User: The target is a GIY-YIG domain-containing protein from unclassified Candidatus Dependentiae, possibly a single domain of it: MEYFFVYMLQCKDDSYYIGQTDNIERRLSEHSEGLSEYTKIRRPVELVFLENCQTREAAFELERKIKKWSRKKKQALIEKNWNKISYFAKKKF

The starting nanobody is: DVQLVESGGGLVQPGGSLRLSCAASESISGIKFMAWYRQGPGEQRELVAVITIGGGGIYADSVKGRFTISRDNAKNMVYLLMSNLRPEDTAVYYCNRLGGTPWGQGTQVTVSS

This is the structural model for those sequences.
């Protein structure tokens, strides 16, 4: 399976880290182990946003776009993602 | 450590459906990302679907439109509804919080023509 994830971490100092990865499991482990320069000194970090893009280029463009956003716009994106109800999920019990 | 018990697997014909269940020993209501994974024989465990705390689903391209992840925080359960199953969906399926350990025993899904 191939993924083009864009994600955000909320850091200890309440800053946001934006990244992209094809393997979110490995990338989260790297952050928690201190292998990323920005987040190393800002641990612990928490994943607060995750989106899978259709292509690597789309993920790159989304990551660049979000990095330029104000804190308020990033928070609005996070809240939208958290309150999102899946329209593709069928209710079945 | 959180214990995870997967169930609902079985043998099914191509085109069939199964609903997998995941029971967690601790509350999942505060967990922002729960996920289903699968592992075929001799393969690495791979991410299949993620559900956000708000109920939104994120899917691998190979299962999109066929699988639906859901959660019931009151029952401490995560589900994977699998439809239109294909032989390549044959695997042991596991649930966890995204990036979490330890793993449960998983539940075997076998799609046989």

Where do they meet?

Advisor: All structures and outcomes here are model predictions rather than experimental results. Numbering is sequential along each chain. Binder Phe33 in CDR1 lies across the target strand from Leu47 to Leu50, and binder Lys32 forms a salt bridge with target Glu46. CDR2 touches target Leu50 and Trp82. On a target helix, Ile24 meets binder Leu98, and Glu25 hydrogen-bonds to binder Tyr37 and the Gly99 backbone. The framework also reaches target Met1, Tyr3 and Phe5.

User: Suppose the binder carries G54W. Does it become a poorer binder?

Advisor: No, a better one is predicted. Gly54 in CDR2 only grazes target Trp82, whereas tryptophan rests against target Asn81 and Ile85, probably burying more surface. This becomes the baseline.

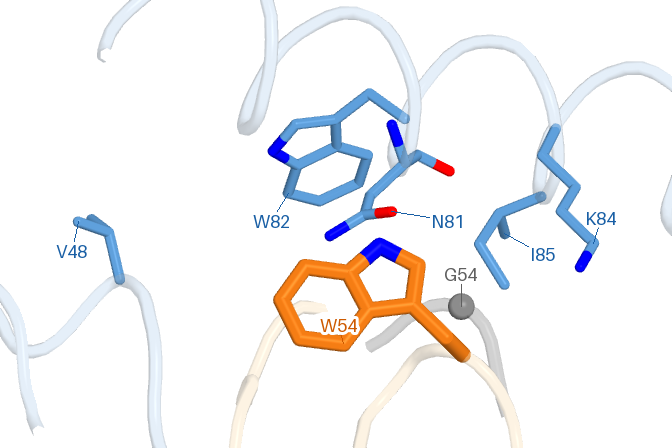
G54W near target Asn81, Trp82 and Ile85, with the old side chain gray, the new one orange and target residues blue. These views use one predicted model apiece and draw its polar contacts as dashes; only those that persist from model to model count as bonds in the text.

User: Does I53K/L98V/G99P leave binding unchanged?

Advisor: No, predicted binding goes down. Positions 53 and 98 keep their contacts. Pro99 meets target Leu28 but, lacking an amide hydrogen, gives up the bond to target Glu25, which binder Gly100 takes over. The contacts do not clearly explain the loss, and the baseline stays.

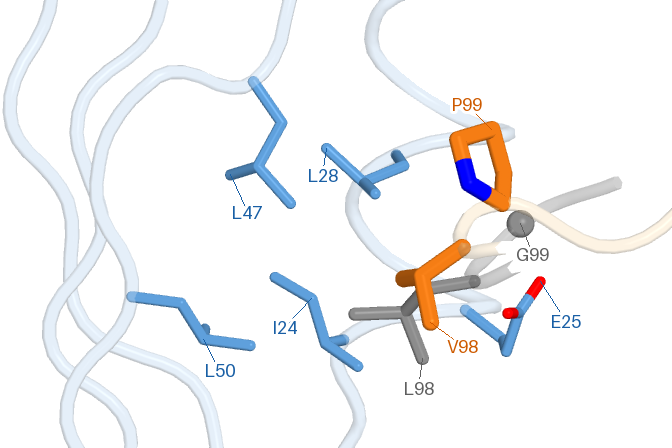
L98V and G99P beside target Ile24, Glu25 and Leu28.

User: Is complex formation favoured or disfavoured by I58L/Y59A/G99E?

Advisor: Strongly disfavoured, with no reliable placement predicted. In the baseline, binder Ile58 lies against target Leu50 and Asn52, Tyr59 brushes target Tyr3 and Asn52, and Gly99 bonds to target Glu25. Any of the edits could be responsible.

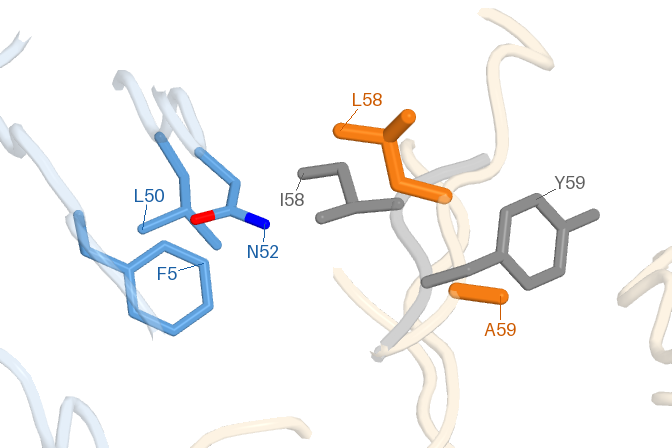
I58L and Y59A overlaid on the baseline pose, near target Phe5, Leu50 and Asn52.

User: Will Y59L/G99E let the binder engage more strongly?

Advisor: No, far less strongly in the prediction, again without a settled pose. Both G99E variants put an acid near target Glu25, so repulsion is plausible, but both also replace binder Tyr59.

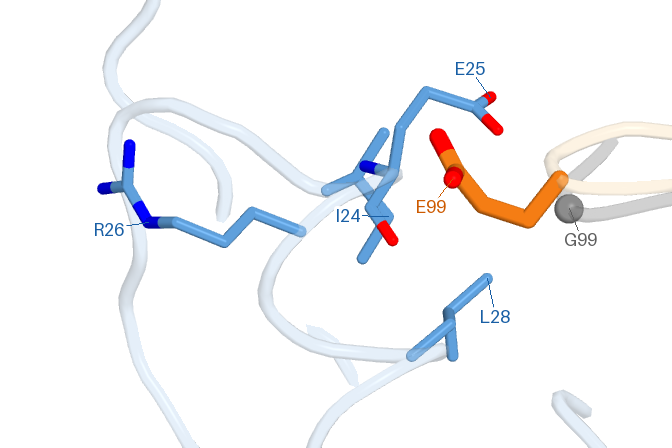
G99E overlaid on the baseline pose, near target Ile24, Glu25 and Arg26.

User: Suppose F33Y is present. Is the binder poorer?

Advisor: Yes, it is predicted to be far poorer, and its position becomes uncertain. Phe33 covers target Leu47, Val48, Phe49 and Leu50. This baseline may have no way to accommodate an added hydroxyl against that largely hydrophobic strand.

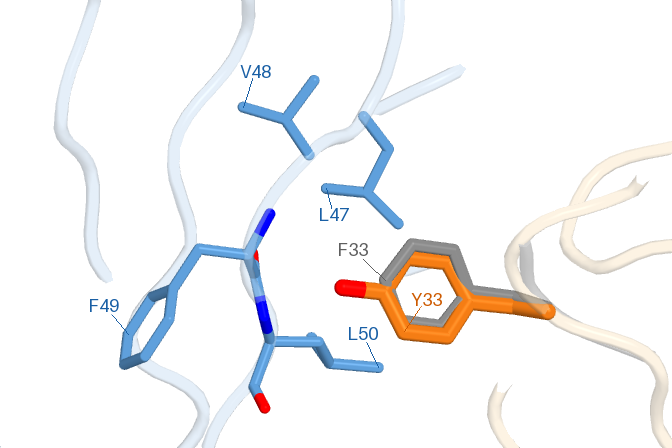
F33Y overlaid on the baseline pose, against target Leu47 to Leu50.

User: Does F33L leave binding as it is?

Advisor: No, computed binding falls sharply, with no dependable pose. Leucine remains hydrophobic, but probably cannot cover the strand as a flat ring does.

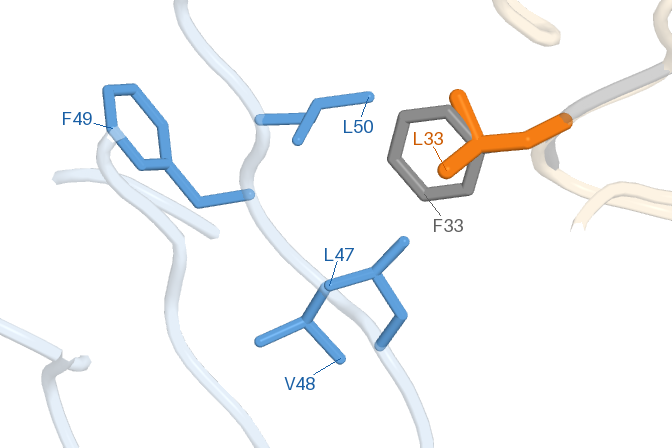
F33L overlaid on the baseline pose, against target Leu47 to Leu50.

User: Does W54G/Y59M favour or disfavour the complex?

Advisor: It heavily disfavours it in the model, which cannot place the binder convincingly. The tryptophan that met target Asn81 and Ile85 is gone. Since the starting design docks with Gly54, losing binder Tyr59 probably contributes too, despite its light contacts.

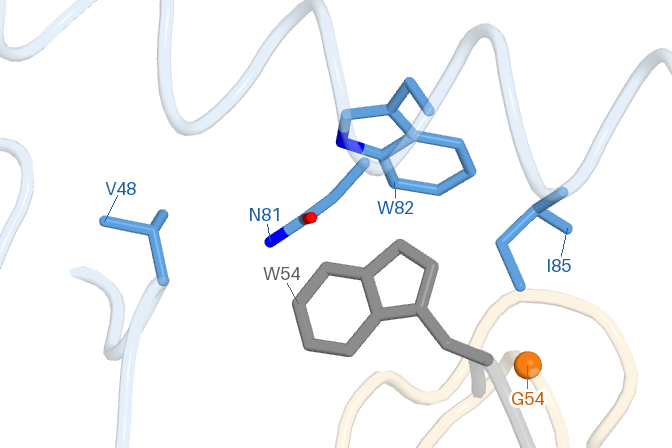
W54G overlaid on the baseline pose, near target Asn81, Trp82 and Ile85.

User: Will F33A strengthen engagement?

Advisor: No, it is expected to be much weaker, and no clear pose emerges. A methyl group would leave most of target Leu47 to Leu50 uncovered, which supports the need for a ring.

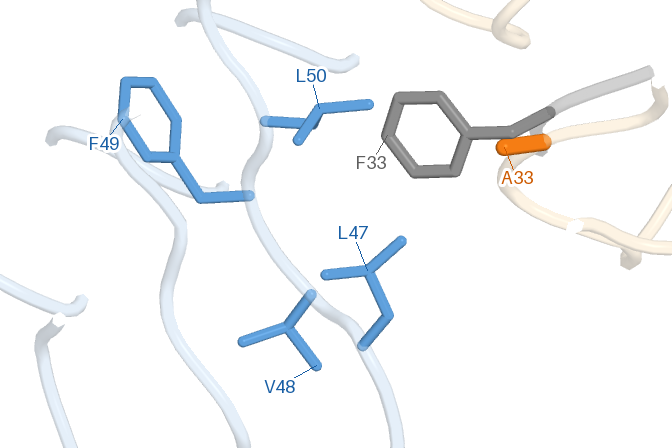
F33A facing target Leu47 to Leu50.

User: Suppose we have W54S. Is that a poorer binder?

Advisor: Yes, far poorer by prediction, with the docking unresolved. Serine cannot reproduce tryptophan's broad contact with target Asn81 and Ile85. Size is an incomplete explanation, though, because glycine gives a pose in the starting design.

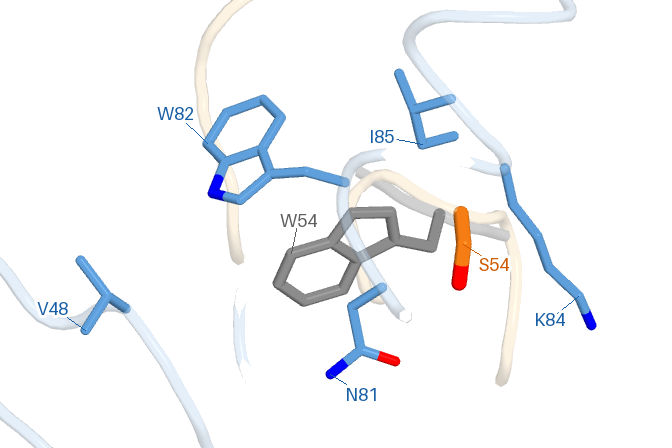
W54S near target Asn81, Trp82 and Ile85.

User: Is binding unchanged by Y59F/L98Y?

Advisor: No, modelled binding drops steeply and the placement is unreliable. Binder position 59 loses just a hydroxyl, while a bulky ring replaces Leu98 beside target Ile24. Crowding is possible, but neither edit is isolated.

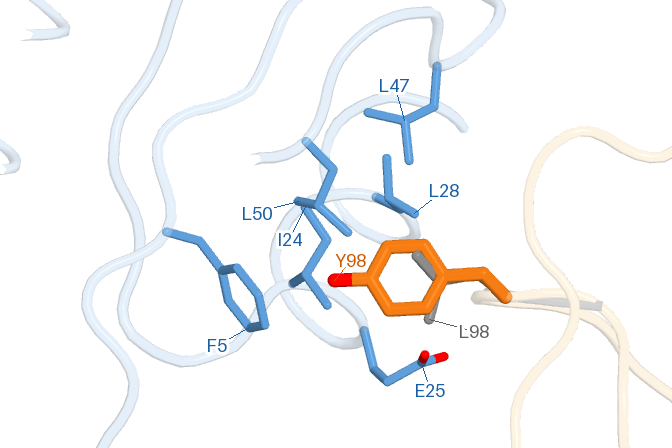
L98Y overlaid on the baseline pose, near target Ile24, Leu47 and Leu50.

User: Is the complex favoured or disfavoured by T52N/L98M?

Advisor: Favoured, according to the prediction. Binder Thr52 has no consistent partner, but asparagine there rests on target Trp82. Met98 keeps target Ile24 and also reaches target Leu47 and Leu50, as a flexible, unbranched side chain can. Binder Val50 settles against target Leu50 too. Either edit may help, and both enter the baseline.

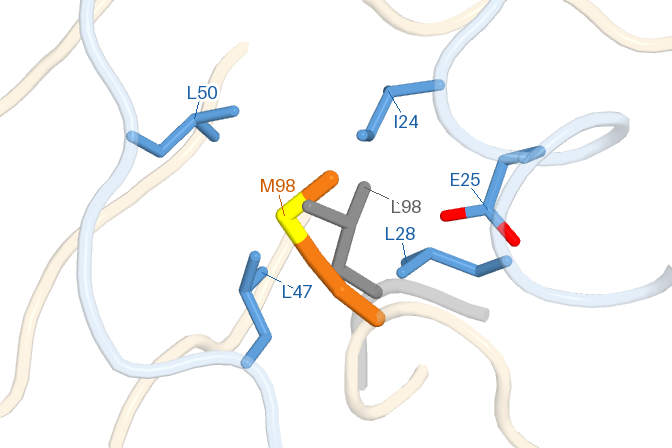
L98M among target Ile24, Leu47 and Leu50.

User: Will F33Y/G57A make the binder engage more strongly?

Advisor: No, much less strongly in the model. Tyr33 hydrogen-bonds to target Asn81 and the Leu50 backbone, but loses the ring's contact with target Val48 and Trp82. Ala57 finds no steady partner. Binder Met98 gains target Leu28, while binder Leu47 lets go of target Tyr3 and Phe5. The new bonds apparently do not offset the losses.

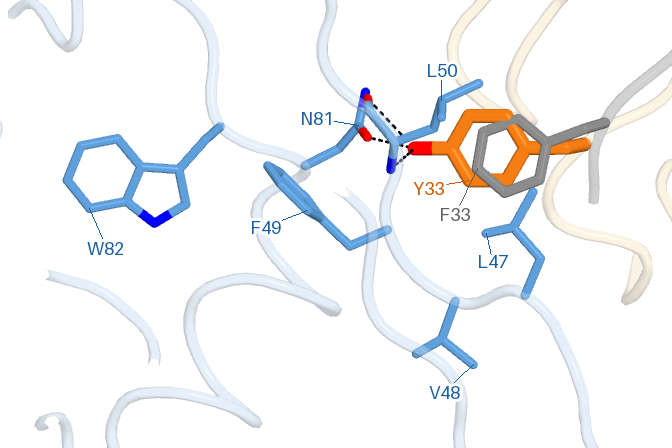
F33Y near target Leu47 to Leu50, Asn81 and Trp82.

User: Suppose F33Y/W54G/G57A is present. Does the binder get poorer?

Advisor: No, it is predicted to get better. The pose shifts, and Tyr33 makes the same hydrogen bonds while retaining target Val48. Ala57 pairs backbone to backbone with target Lys84 and Ser86, and binder Asn52 bonds to the backbone of target Asn81. The framework gives up its Met1 contact and Tyr3 hydrogen bond on the target.

Only W54G separates this from the previous variant. Trp54 by now merely skims the target, and glycine may give CDR2 the room or flexibility to lie alongside the target's backbone. This is the new baseline.

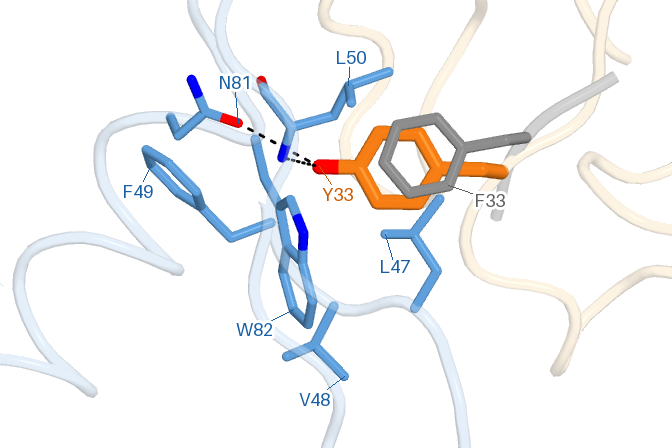
F33Y beside target Leu47 to Leu50, Asn81 and Trp82.

User: Does K32R/A57N leave binding unchanged?

Advisor: No, predicted binding goes far down. Arg32 keeps the salt bridge to target Glu46, but the pose moves, Asn57 loses the backbone pairing with target Lys84 and Ser86, and binder Asn52 no longer rests on target Trp82. That suggests a disturbed CDR2, though either edit could cause it.

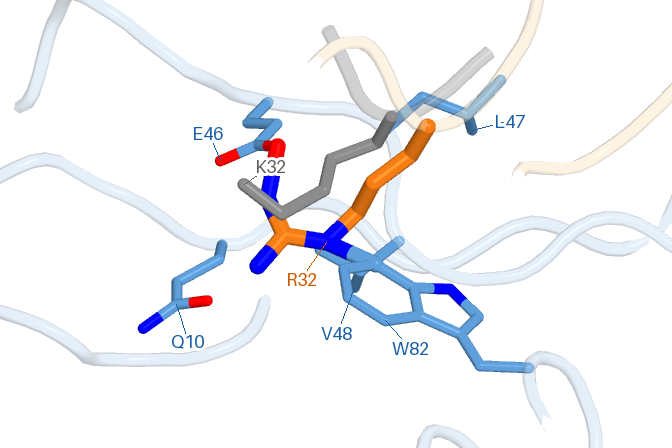
K32R near target Glu46, Val48 and Trp82.

User: Is complex formation favoured or disfavoured by Y33F/G56S/Y59K?

Advisor: Strongly disfavoured, the model indicates. Phe33 still covers the strand but cannot make the hydroxyl's bonds. Ser56 touches target Ile85 instead of bonding to the Trp82 backbone. Binder Tyr59, which in this baseline lies against target Ile85 and Tyr87 and pairs with the Ser86 and Phe88 backbone, becomes a lysine that only brushes target Tyr3 and Asn52. The blame cannot be divided.

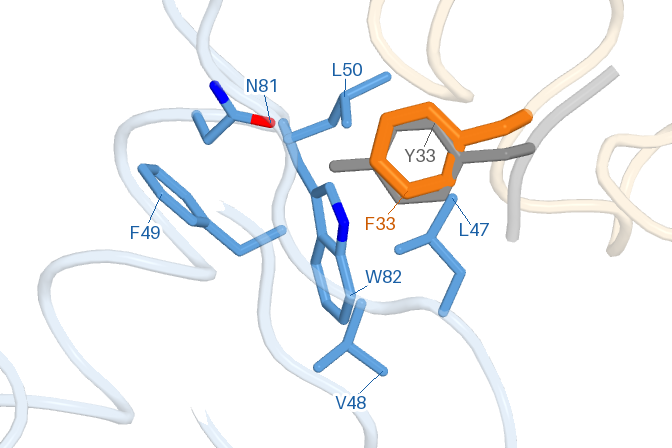
Y33F near target Leu47 to Leu50 and Asn81.

User: Will I53L/G56L tighten engagement?

Advisor: No, the prediction is far weaker, with no trustworthy pose. Both positions meet target Trp82 in the baseline, Ile53 by packing and Gly56 through a backbone bond. Leucine may not fit so close an approach at 56, though reshaping 53 could also matter.

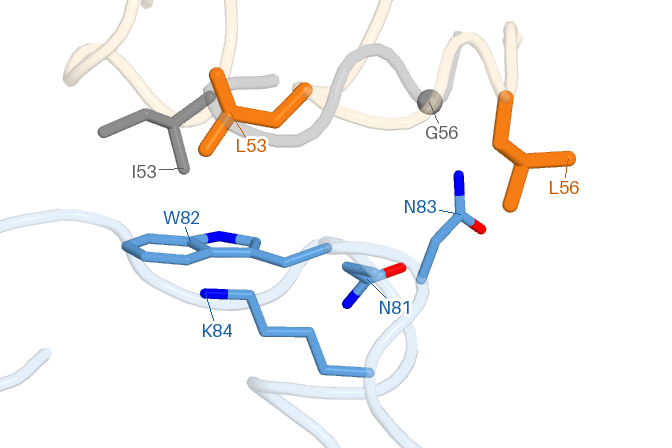
I53L and G56L near target Asn81, Trp82 and Asn83.

User: Suppose the binder has K32R/N52I/Y59F. Is it poorer?

Advisor: Yes, much poorer as computed, and its placement is undetermined. Isoleucine lacks the side-chain amide with which binder Asn52 bonds to the backbone of target Asn81 and Trp82. That is a plausible cause, but the other edits keep it uncertain.

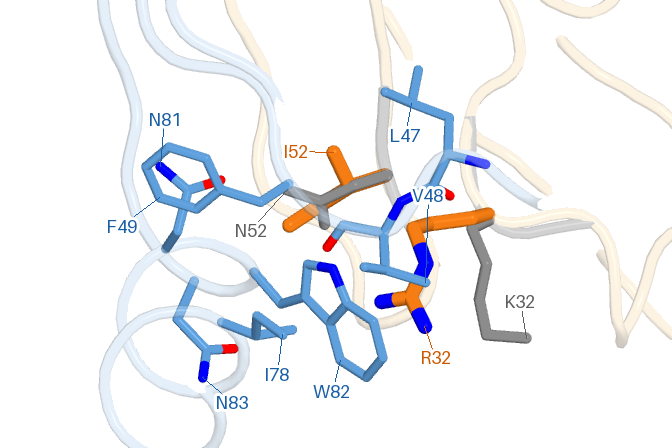
K32R and N52I overlaid on the baseline pose, near target Val48, Asn81 and Trp82.

User: Does binding stay the same with K32R/A57P?

Advisor: No, it is expected to fall greatly. Arg32 meets target Val48 and loses the Glu46 salt bridge. Pro57, unable to donate a backbone hydrogen bond, no longer pairs with target Lys84 and Ser86. The pose shifts, returning binder Leu47 to target Tyr3 and Phe5.

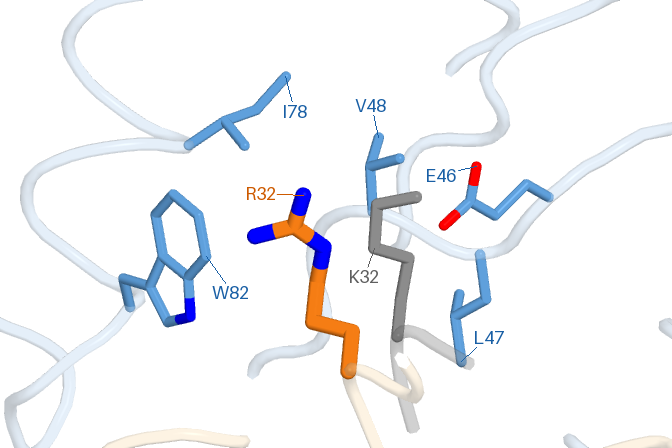
K32R near target Glu46, Val48 and Trp82.

User: Does G54A/G56A favour or disfavour the complex?

Advisor: It is predicted to disfavour it strongly. Ala54 gains target Ile85, but the pose moves and Ala56 loses the backbone bond to target Trp82. Since methyl groups are all that is added, this loop probably needs glycine's compactness or backbone freedom at one or both positions.

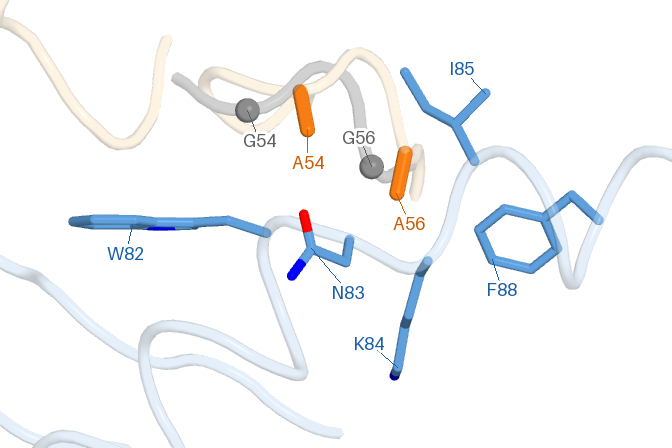
G54A and G56A near target Trp82, Lys84 and Ile85.

User: Which design is best overall?

Advisor: The one carrying F33Y/T52N/G57A/L98M, with Gly54 restored. It is predicted to bind far better than the start, with moderate confidence in its interface.

Its sequence is: DVQLVESGGGLVQPGGSLRLSCAASESISGIKYMAWYRQGPGEQRELVAVINIGGGAIYADSVKGRFTISRDNAKNMVYLLMSNLRPEDTAVYYCNRMGGTPWGQGTQVTVSS

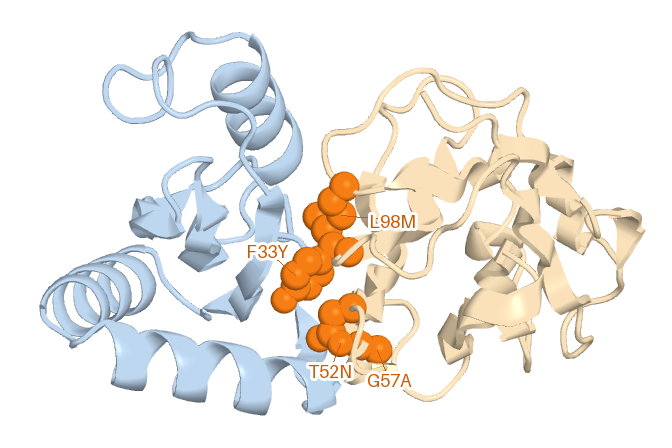
The final complex, with the target pale blue, the binder pale orange and side chains that differ from the start as orange spheres.

User: What does this target want from a binder?

Advisor: The predictions favour an aromatic ring at binder position 33 over target Leu47 to Leu50. Tyrosine adds hydrogen bonds, but succeeds only in the variant combining it with Asn52, Gly54, Ala57 and Met98.

They also favour a CDR2 that runs along target Trp82 to Phe88, with Asn52 bonding to the target's backbone, glycines at 54 and 56, a small Ala57, and hydrophobic Ile58 and Tyr59 against the strand. Flexible Met98 links target Ile24, Leu47 and Leu50. Binder Lys32 meets target Glu46, while Tyr37 and Gly99 hold target Glu25.

They argue against non-aromatic residues at 33, and against keeping Trp54 alongside Tyr33, although it helps the starting design. Variants that replace Tyr59 or Gly99, enlarge 56, go beyond alanine at 57, or carry Arg32 also fare worse, but those cautions rest on combined edits.